# Designing a minibinder against R07B1.7

An aspartate sits beside a leucine on one strand of R07B1.7, an uncharacterized *Caenorhabditis elegans* protein, offering a charge next to a hydrophobic patch. All structures here are predictions, and each substitution's effect is inferred from computation rather than measured.

Target sequence: MFRNLTEQIDNSVCVYCLKSDIPTSTTDIPTSTTPMTTSAPTTTMPRTVCQSCTLDATTVIMVHPSAKPFTSDTIDDTQTCAIRTLVCDARSPGGDVLVSFNRDDSGSTGGPNTFTTILNCNDDMQWTLSGIVITEIECQSA

Starting binder: GPLARFERILASFEDPEYGFDWIRMLLKDMKKKAGNSKKRMKEYEESLRAYNYLYKEYKKWKAANQ

Modelled complex:
Amino acid sequence: MFRNLTEQIDNSVCVYCLKSDIPTSTTDIPTSTTPMTTSAPTTTMPRTVCQSCTLDATTVIMVHPSAKPFTSDTIDDTQTCAIRTLVCDARSPGGDVLVSFNRDDSGSTGGPNTFTTILNCNDDMQWTLSGIVITEIECQSA
Amino acid sequence: GPLARFERILASFEDPEYGFDWIRMLLKDMKKKAGNSKKRMKEYEESLRAYNYLYKEYKKWKAANQ
Repeated sequence: MFRNLTEQIDNSVCVYCLKSDIPTSTTDIPTSTTPMTTSAPTTTMPRTVCQSCTLDATTVIMVHPSAKPFTSDTIDDTQTCAIRTLVCDARSPGGDVLVSFNRDDSGSTGGPNTFTTILNCNDDMQWTLSGIVITEIECQSA
Repeated sequence: GPLARFERILASFEDPEYGFDWIRMLLKDMKKKAGNSKKRMKEYEESLRAYNYLYKEYKKWKAANQ
């Protein structure tokens, strides 16, 4: 079907396929890096460092041809530590999405139709995914 | 199936290299998510076979159009 689209140098493909050595990210699994924040802030308490992450702490990038804006990118700073929720939707129904972290240095993940990424603010005012500091994030749909 | 899925992905890109790069990222994610699940590992292997077929056809096309 896509014979007109198939142009490539051979051999490198199988190497890439066989080298999926990226550790499984247990996204949203507590444990690995979240310090035990024992504070129980009320609305009258001063904000903690991990409640204070801003959008700028992770840059949303669009460097790939399939890049698109996140459909939603919001911060909930009312809990013990701030949580950032980013929604990446496919361009078309049934399409695939990928969310890339640190230009794929920290992996990519996705699926059909939509993918929701949850980042946690740490005690250095950085957004993290399973304890990995995320400085750049990208939504792609093909 | 995975063949149709990947053909659609490739059609989304003017340069097939970007499409194959995209598919490789998807396969890496699928393998990671498969873990110890025999069912998901079979789905990954089926997808990998579809990718290898398309890439082989791409190499043939490229060689024929040099």

The 66-residue binder has three helices. Helix 1 pairs arginines with target Asp96, helix 2 crosses target Leu98, and helix 3 reaches the target's N-terminal region. Each candidate modifies the best design so far, called the parent. Residues belong to the binder unless marked as the target's.

## Candidate 1

What does Ile9→His + Leu54→Ala + Tyr58→Gln + Trp61→Asn do?

It is predicted to bind far worse. In a different pose, His9 in helix 1 hydrogen-bonds to target Asp96 but leaves target Ala142, and position 58 loses target Leu5. No substitution can be singled out.

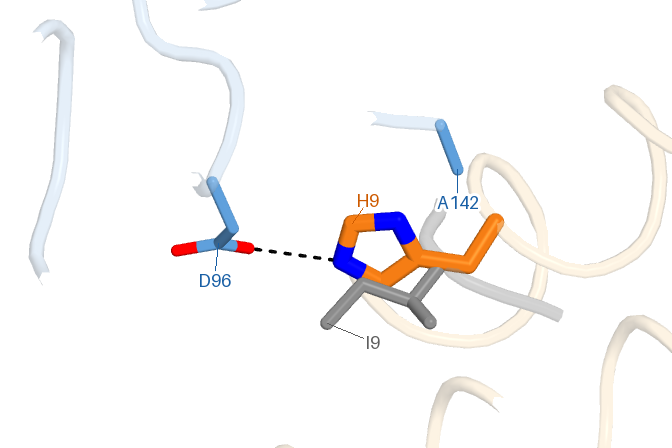
Ile9→His with target Asp96 and Ala142, showing the old side chain gray, the new orange and target residues blue. Throughout, dashed lines are the polar contacts of just the one model drawn; a bond that most other predictions lack is treated as absent in the text.

## Candidate 2

How does Asp29→Ser + Tyr44→Ser + Tyr55→Thr + Tyr58→Gln fare?

It greatly underperforms in silico, with no reliable placement. The smaller side chains may forfeit Asp29's hydrogen bonds to target Thr109 and Gly110, and tyrosine packing against target Ile9 and Leu5.

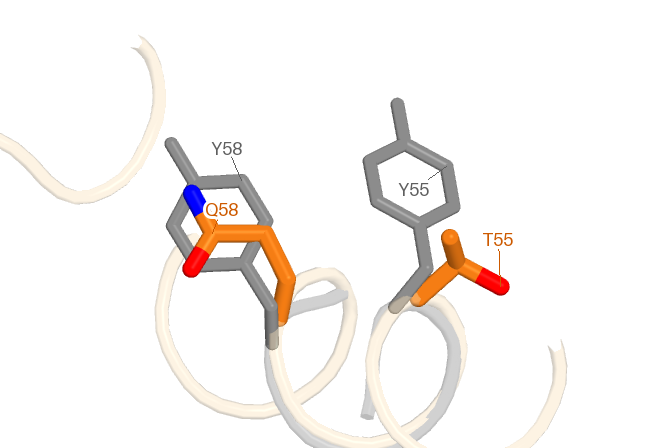
Tyr55→Thr + Tyr58→Gln, with the parent superposed.

## Candidate 3

What follows from Ile9→Tyr + Asp29→Asn + Tyr51→Val?

This is a slightly better predicted binder and becomes the parent. Tyr9 hydrogen-bonds to the backbone and side chain of target Asp96 while still touching target Ala142. Asn29 in helix 2 trades hydrogen bonds for contact with target Leu98, and position 51 releases target Val13.

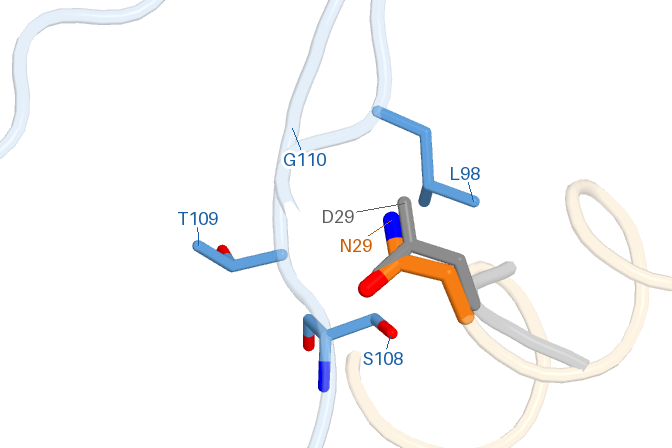
Asp29→Asn with target Leu98, Ser108, Thr109 and Gly110.

## Candidate 4

What happens with Trp22→Asn?

It is predicted to be severely damaging, leaving the binder's placement uncertain. From helix 2, Trp22 covers target Ser66, Asp96, Leu98 and Gln140 through Ala142, a surface that a small polar amide probably cannot fill.

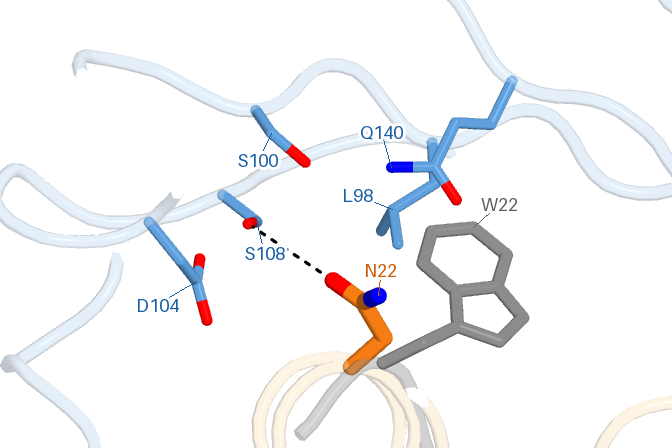
Trp22→Asn with target Leu98, Asp104 and Gln140.

## Candidate 5

Does Leu54→Arg matter?

It is predicted to be tolerated, without gain, so the parent stays. Leu54 in helix 3 only grazes target Phe2, and arginine finds no lasting partner, suggesting a peripheral position.

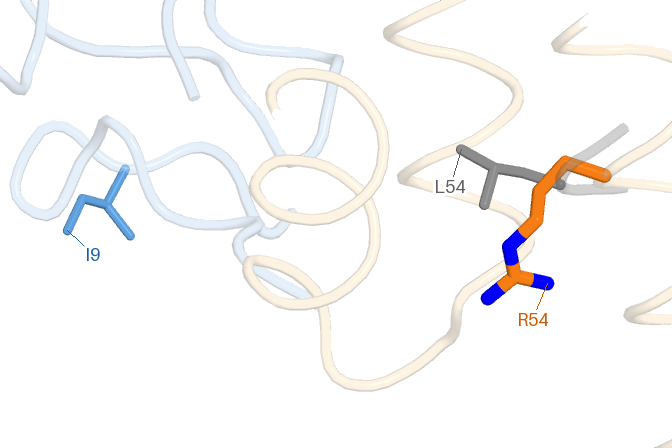
Leu54→Arg with target Ile9.

## Candidate 6

Does Met41→Arg make a difference?

It is computed to be favorable and is carried forward. Neither side chain makes steady target contact from this helix 3 position, so the contacts do not explain the gain.

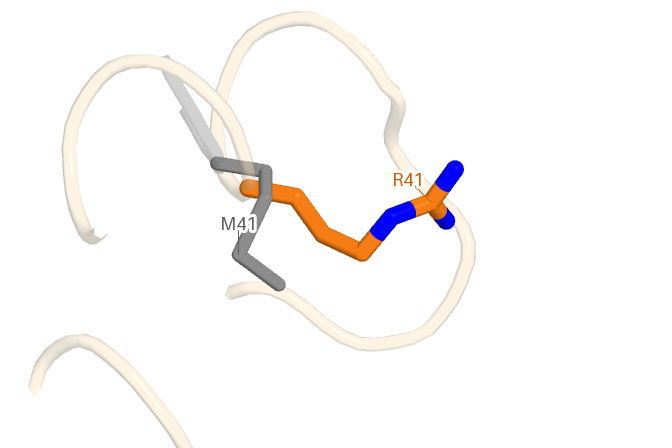
Met41→Arg, with no target residue nearby.

## Candidate 7

What comes of Met25→Arg + Asn29→Asp + Lys32→Arg + Asn36→Lys?

The result is a much poorer predicted binder, with no dependable pose. Met25 and Asn29 both rest against target Leu98 in the parent, and charges may suit that hydrophobic neighbor poorly.

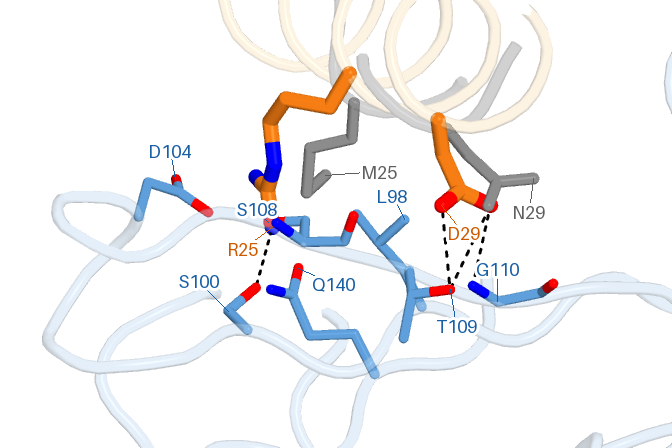
Met25→Arg + Asn29→Asp with target Leu98, Thr109 and Gln140.

## Candidate 8

How does Trp22→Phe + Lys32→Arg + Glu45→Tyr + Val51→Tyr fare?

It outperforms the parent in silico and replaces it. Phe22 keeps most of tryptophan's packing. Where Lys32 only brushes target Ser108, Arg32 forms a salt bridge with target Asp104, and the shifted pose lets Asp21 hydrogen-bond to target His64. Neither new tyrosine has a steady target contact. The bridge plausibly helps, but its contribution is not isolated.

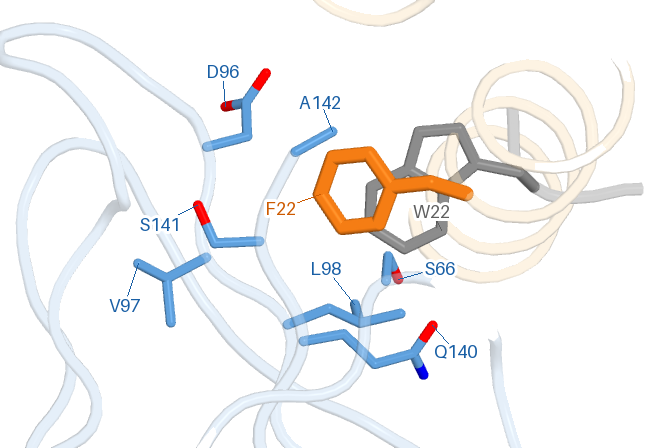
Trp22→Phe with target Ser66, Asp96, Leu98 and Gln140 through Ala142.

## Candidate 9

What does Phe13→Trp + Phe22→Gln + Trp61→Tyr do?

It is predicted to bind far worse and cannot be placed reliably. Losing the ring at 22 echoes candidate 4, although enlarging loop residue Phe13 beside target Ser66 and Ala142 could also contribute.

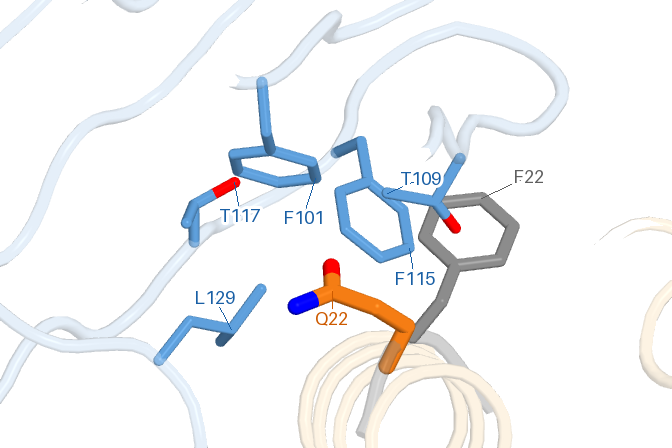
Phe22→Gln, with the parent superposed, near target Phe101, Thr109 and Phe115.

## Candidate 10

What about Asn29→Asp alone?

It is computed to be unfavorable. Position 29 keeps target Leu98 but moves from target Ser108 to target Thr109, while Asp21's hydrogen bond and Arg32's salt bridge disappear. A neutral amide may better support the pose that allows both.

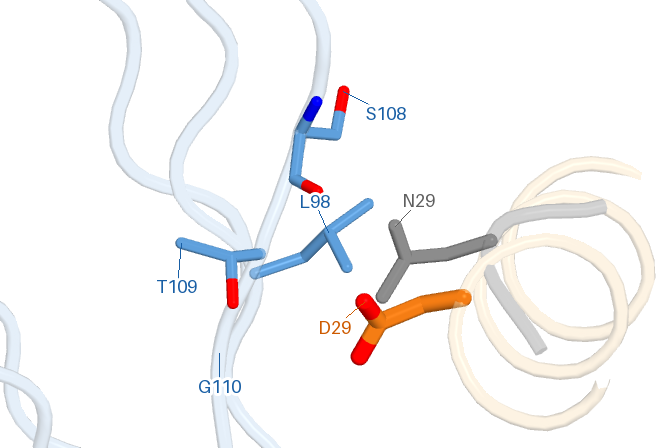
Asn29→Asp with target Leu98, Ser108 and Thr109.

## Candidate 11

Where does Met25→Arg + Asn29→Asp + Leu48→Ala lead?

It gives a poorer predicted binder. Arg25 adds a hydrogen bond to target Gln140, and Asp29 bonds to target Thr109 and Gly110. These apparently fail to offset losses such as Lys28's salt bridge to target Asp104.

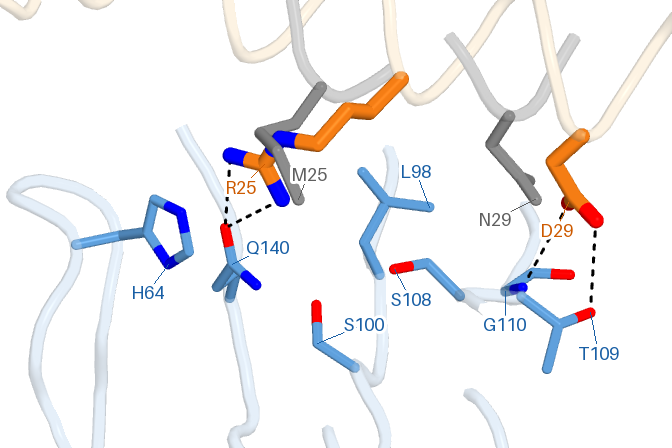
Met25→Arg + Asn29→Asp with target His64, Leu98, Thr109 and Gln140.

## Candidate 12

What is the effect of Tyr53→Val?

Predicted binding is essentially unchanged, and the parent stays. Position 53 in helix 3 stops touching target Ile9, a contact that seems dispensable or is compensated in the shifted pose.

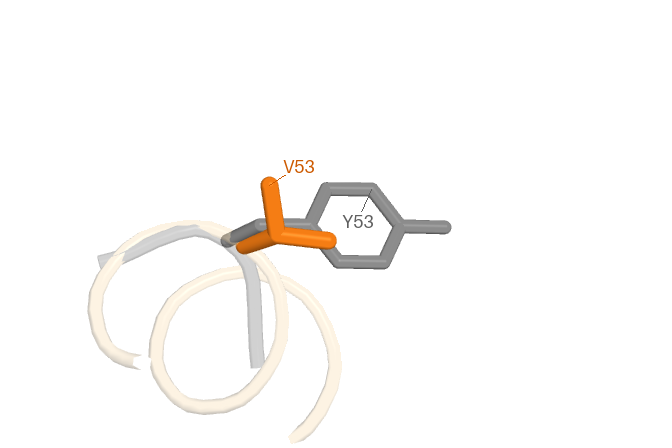
Tyr53→Val, with the parent superposed.

## Candidate 13

How does Ala4→Arg + Tyr18→Asp + Met25→Lys + Asn29→Tyr compare?

It underperforms badly in silico. Lys25 gains a salt bridge to target Asp104 and Arg4 reaches target Tyr16, but position 29 leaves target Leu98. Phe22 also slips off target Ser66 and Asp96, so disturbed central packing may outweigh the additions.

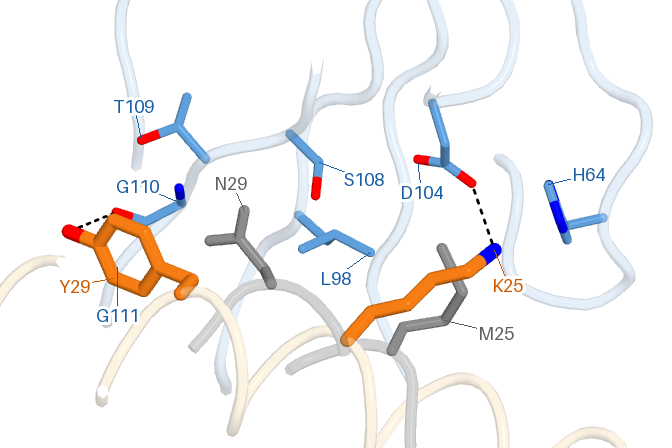
Met25→Lys + Asn29→Tyr with target His64, Leu98, Asp104 and Gly110.

## Candidate 14

What happens with Ser12→Ile + Asp21→Val + Met25→Val?

The set is computed to be strongly unfavorable, and no trustworthy pose emerges. Nonpolar side chains cannot reproduce the hydrogen bonds from Ser12 to target Ala142 and Asp21 to target His64. Valine also lacks methionine's reach.

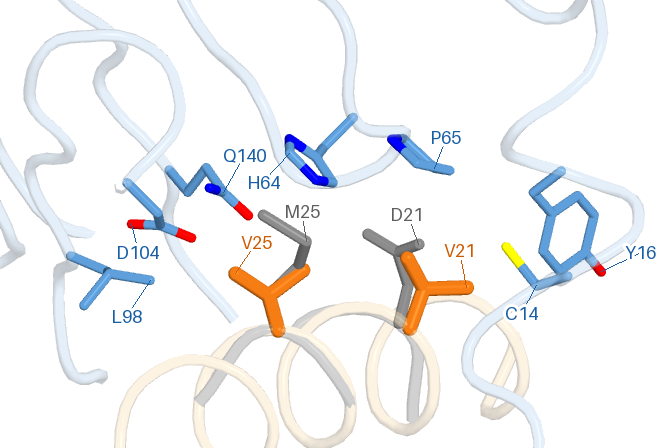
Asp21→Val + Met25→Val with target His64, Pro65, Leu98 and Asp104.

## Candidate 15

What follows from Ala11→Leu + Leu26→His + Arg32→Ser?

The candidate is predicted to bind worse. Position 26 loses its packing against target Asp96, and position 32 swaps its bridge to target Asp104 for a backbone hydrogen bond with target Cys14. Reduced contact with both aspartates is a plausible cause.

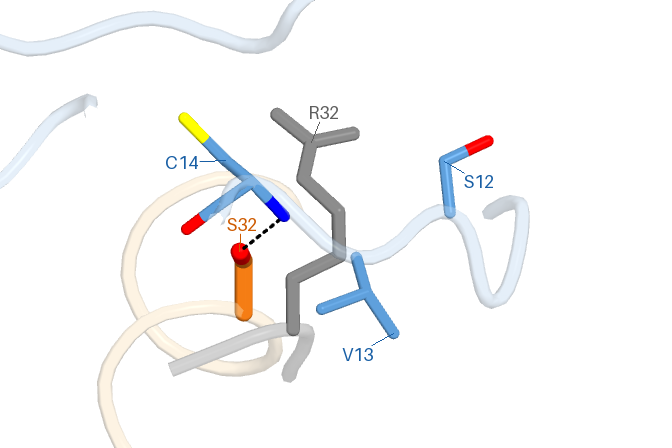
Arg32→Ser with target Ser12, Val13 and Cys14.

## Candidate 16

How does Tyr18→Asp + Lys28→Arg + Asn29→Asp perform?

It underperforms in silico. Asp18 still touches target Pro65, and Arg28 preserves the bridge to target Asp104. Asp29 bonds to target Thr109 and Gly110, yet it is unfavorable alone and may account for the decline.

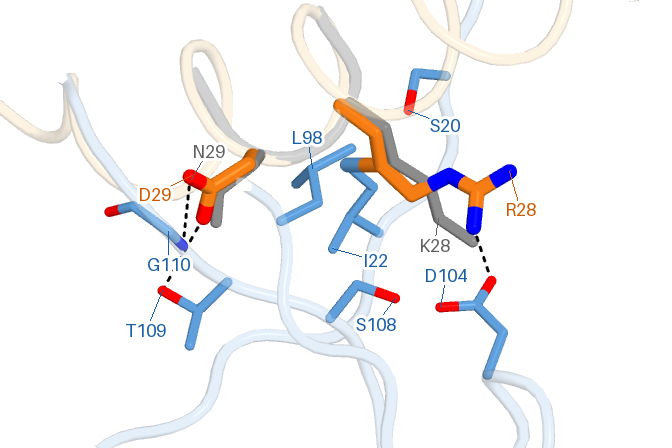
Lys28→Arg + Asn29→Asp with target Ile22, Asp104, Thr109 and Gly110.

## Candidate 17

Does Tyr9→Ile matter?

This reversion is predicted to be highly damaging. Isoleucine retains target Ala142 but loses the packing and both hydrogen bonds with target Asp96. Tyrosine's ring and hydroxyl probably suit this spot because they engage both residues, whereas histidine in candidate 1 engages only one.

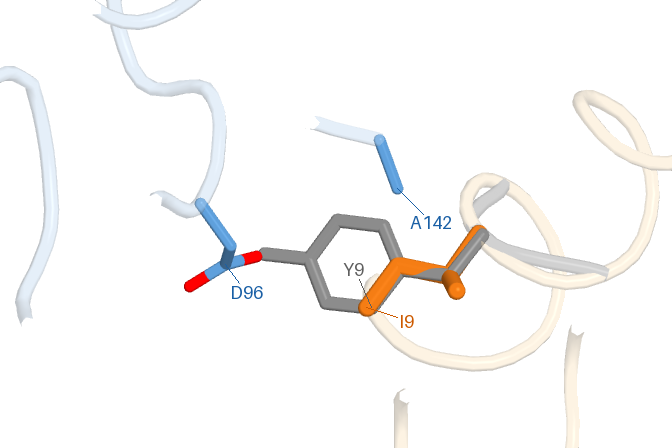
Tyr9→Ile with target Asp96 and Ala142.

## Candidate 18

What comes of Tyr18→Asp + Asp21→Glu + Glu57→Arg?

It is a far poorer predicted binder, despite Arg57's new salt bridge to target Asp10. The longer Glu21 loses the hydrogen bond to target His64, and Asp18 offers target Pro65 no ring. Either could contribute.

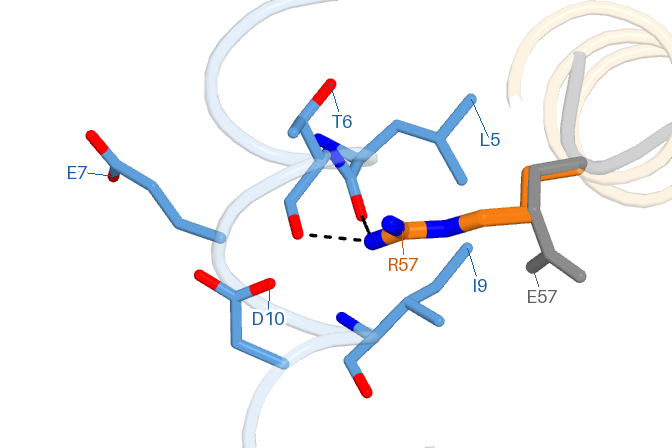
Glu57→Arg with target Leu5, Thr6, Ile9 and Asp10.

## Candidate 19

What does Ala11→Ser + Tyr18→Asp + Leu26→Met + Lys28→Arg do?

It is predicted to bind much worse. Positions 18, 26 and 28 keep their partners, so their contacts explain little, but the shifted pose separates Asp21 from target His64 and Met25 from target Leu98.

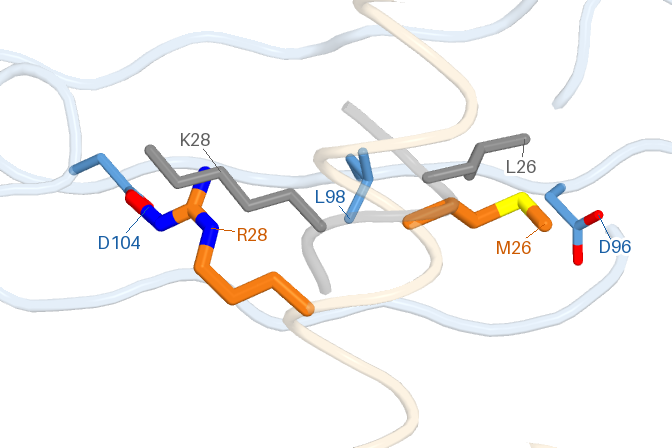
Leu26→Met + Lys28→Arg with target Asp96, Leu98 and Asp104.

## What the target wants

Candidate 8 is the best design and is predicted to bind far better than the start. It carries Ile9→Tyr + Trp22→Phe + Asp29→Asn + Lys32→Arg + Met41→Arg + Glu45→Tyr.

Final binder: GPLARFERYLASFEDPEYGFDFIRMLLKNMKRKAGNSKKRRKEYYESLRAYNYLYKEYKKWKAANQ

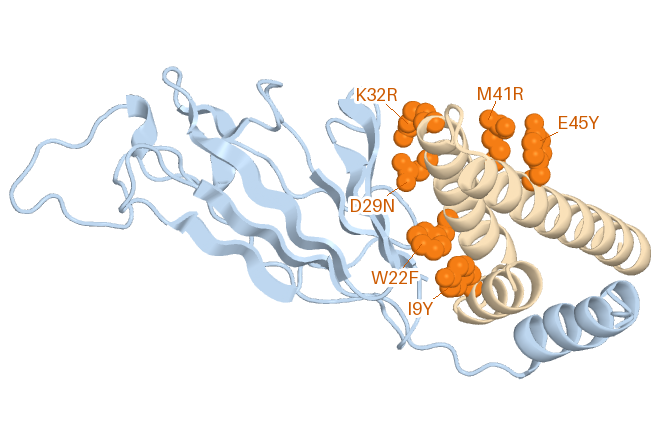
The final complex, with the target pale blue, the binder pale orange and side chains that differ from the start as orange spheres.

The predictions favor an interface carried by helices 1 and 2. Single substitutions support tyrosine at 9 against target Asp96, an aromatic ring at 22 against the target's C-terminal residues, and asparagine over aspartate at 29 beside target Leu98. They also favor Arg41, for unexplained reasons.

Combined substitutions suggest, less firmly, keeping Tyr18 against target Pro65, Asp21 bonded to target His64, hydrophobic Met25 and Leu26 over the central strand, and positive Lys28 and Arg32 beside target Asp104. Positions 53 and 54 in helix 3 appear more forgiving.

The predictions disfavor polar amides at 22. Every candidate that introduces Asp18 or replaces Met25 also underperforms, though neither change is tested alone. Extra hydrogen bonds and salt bridges bring no predicted gain when these central contacts are sacrificed.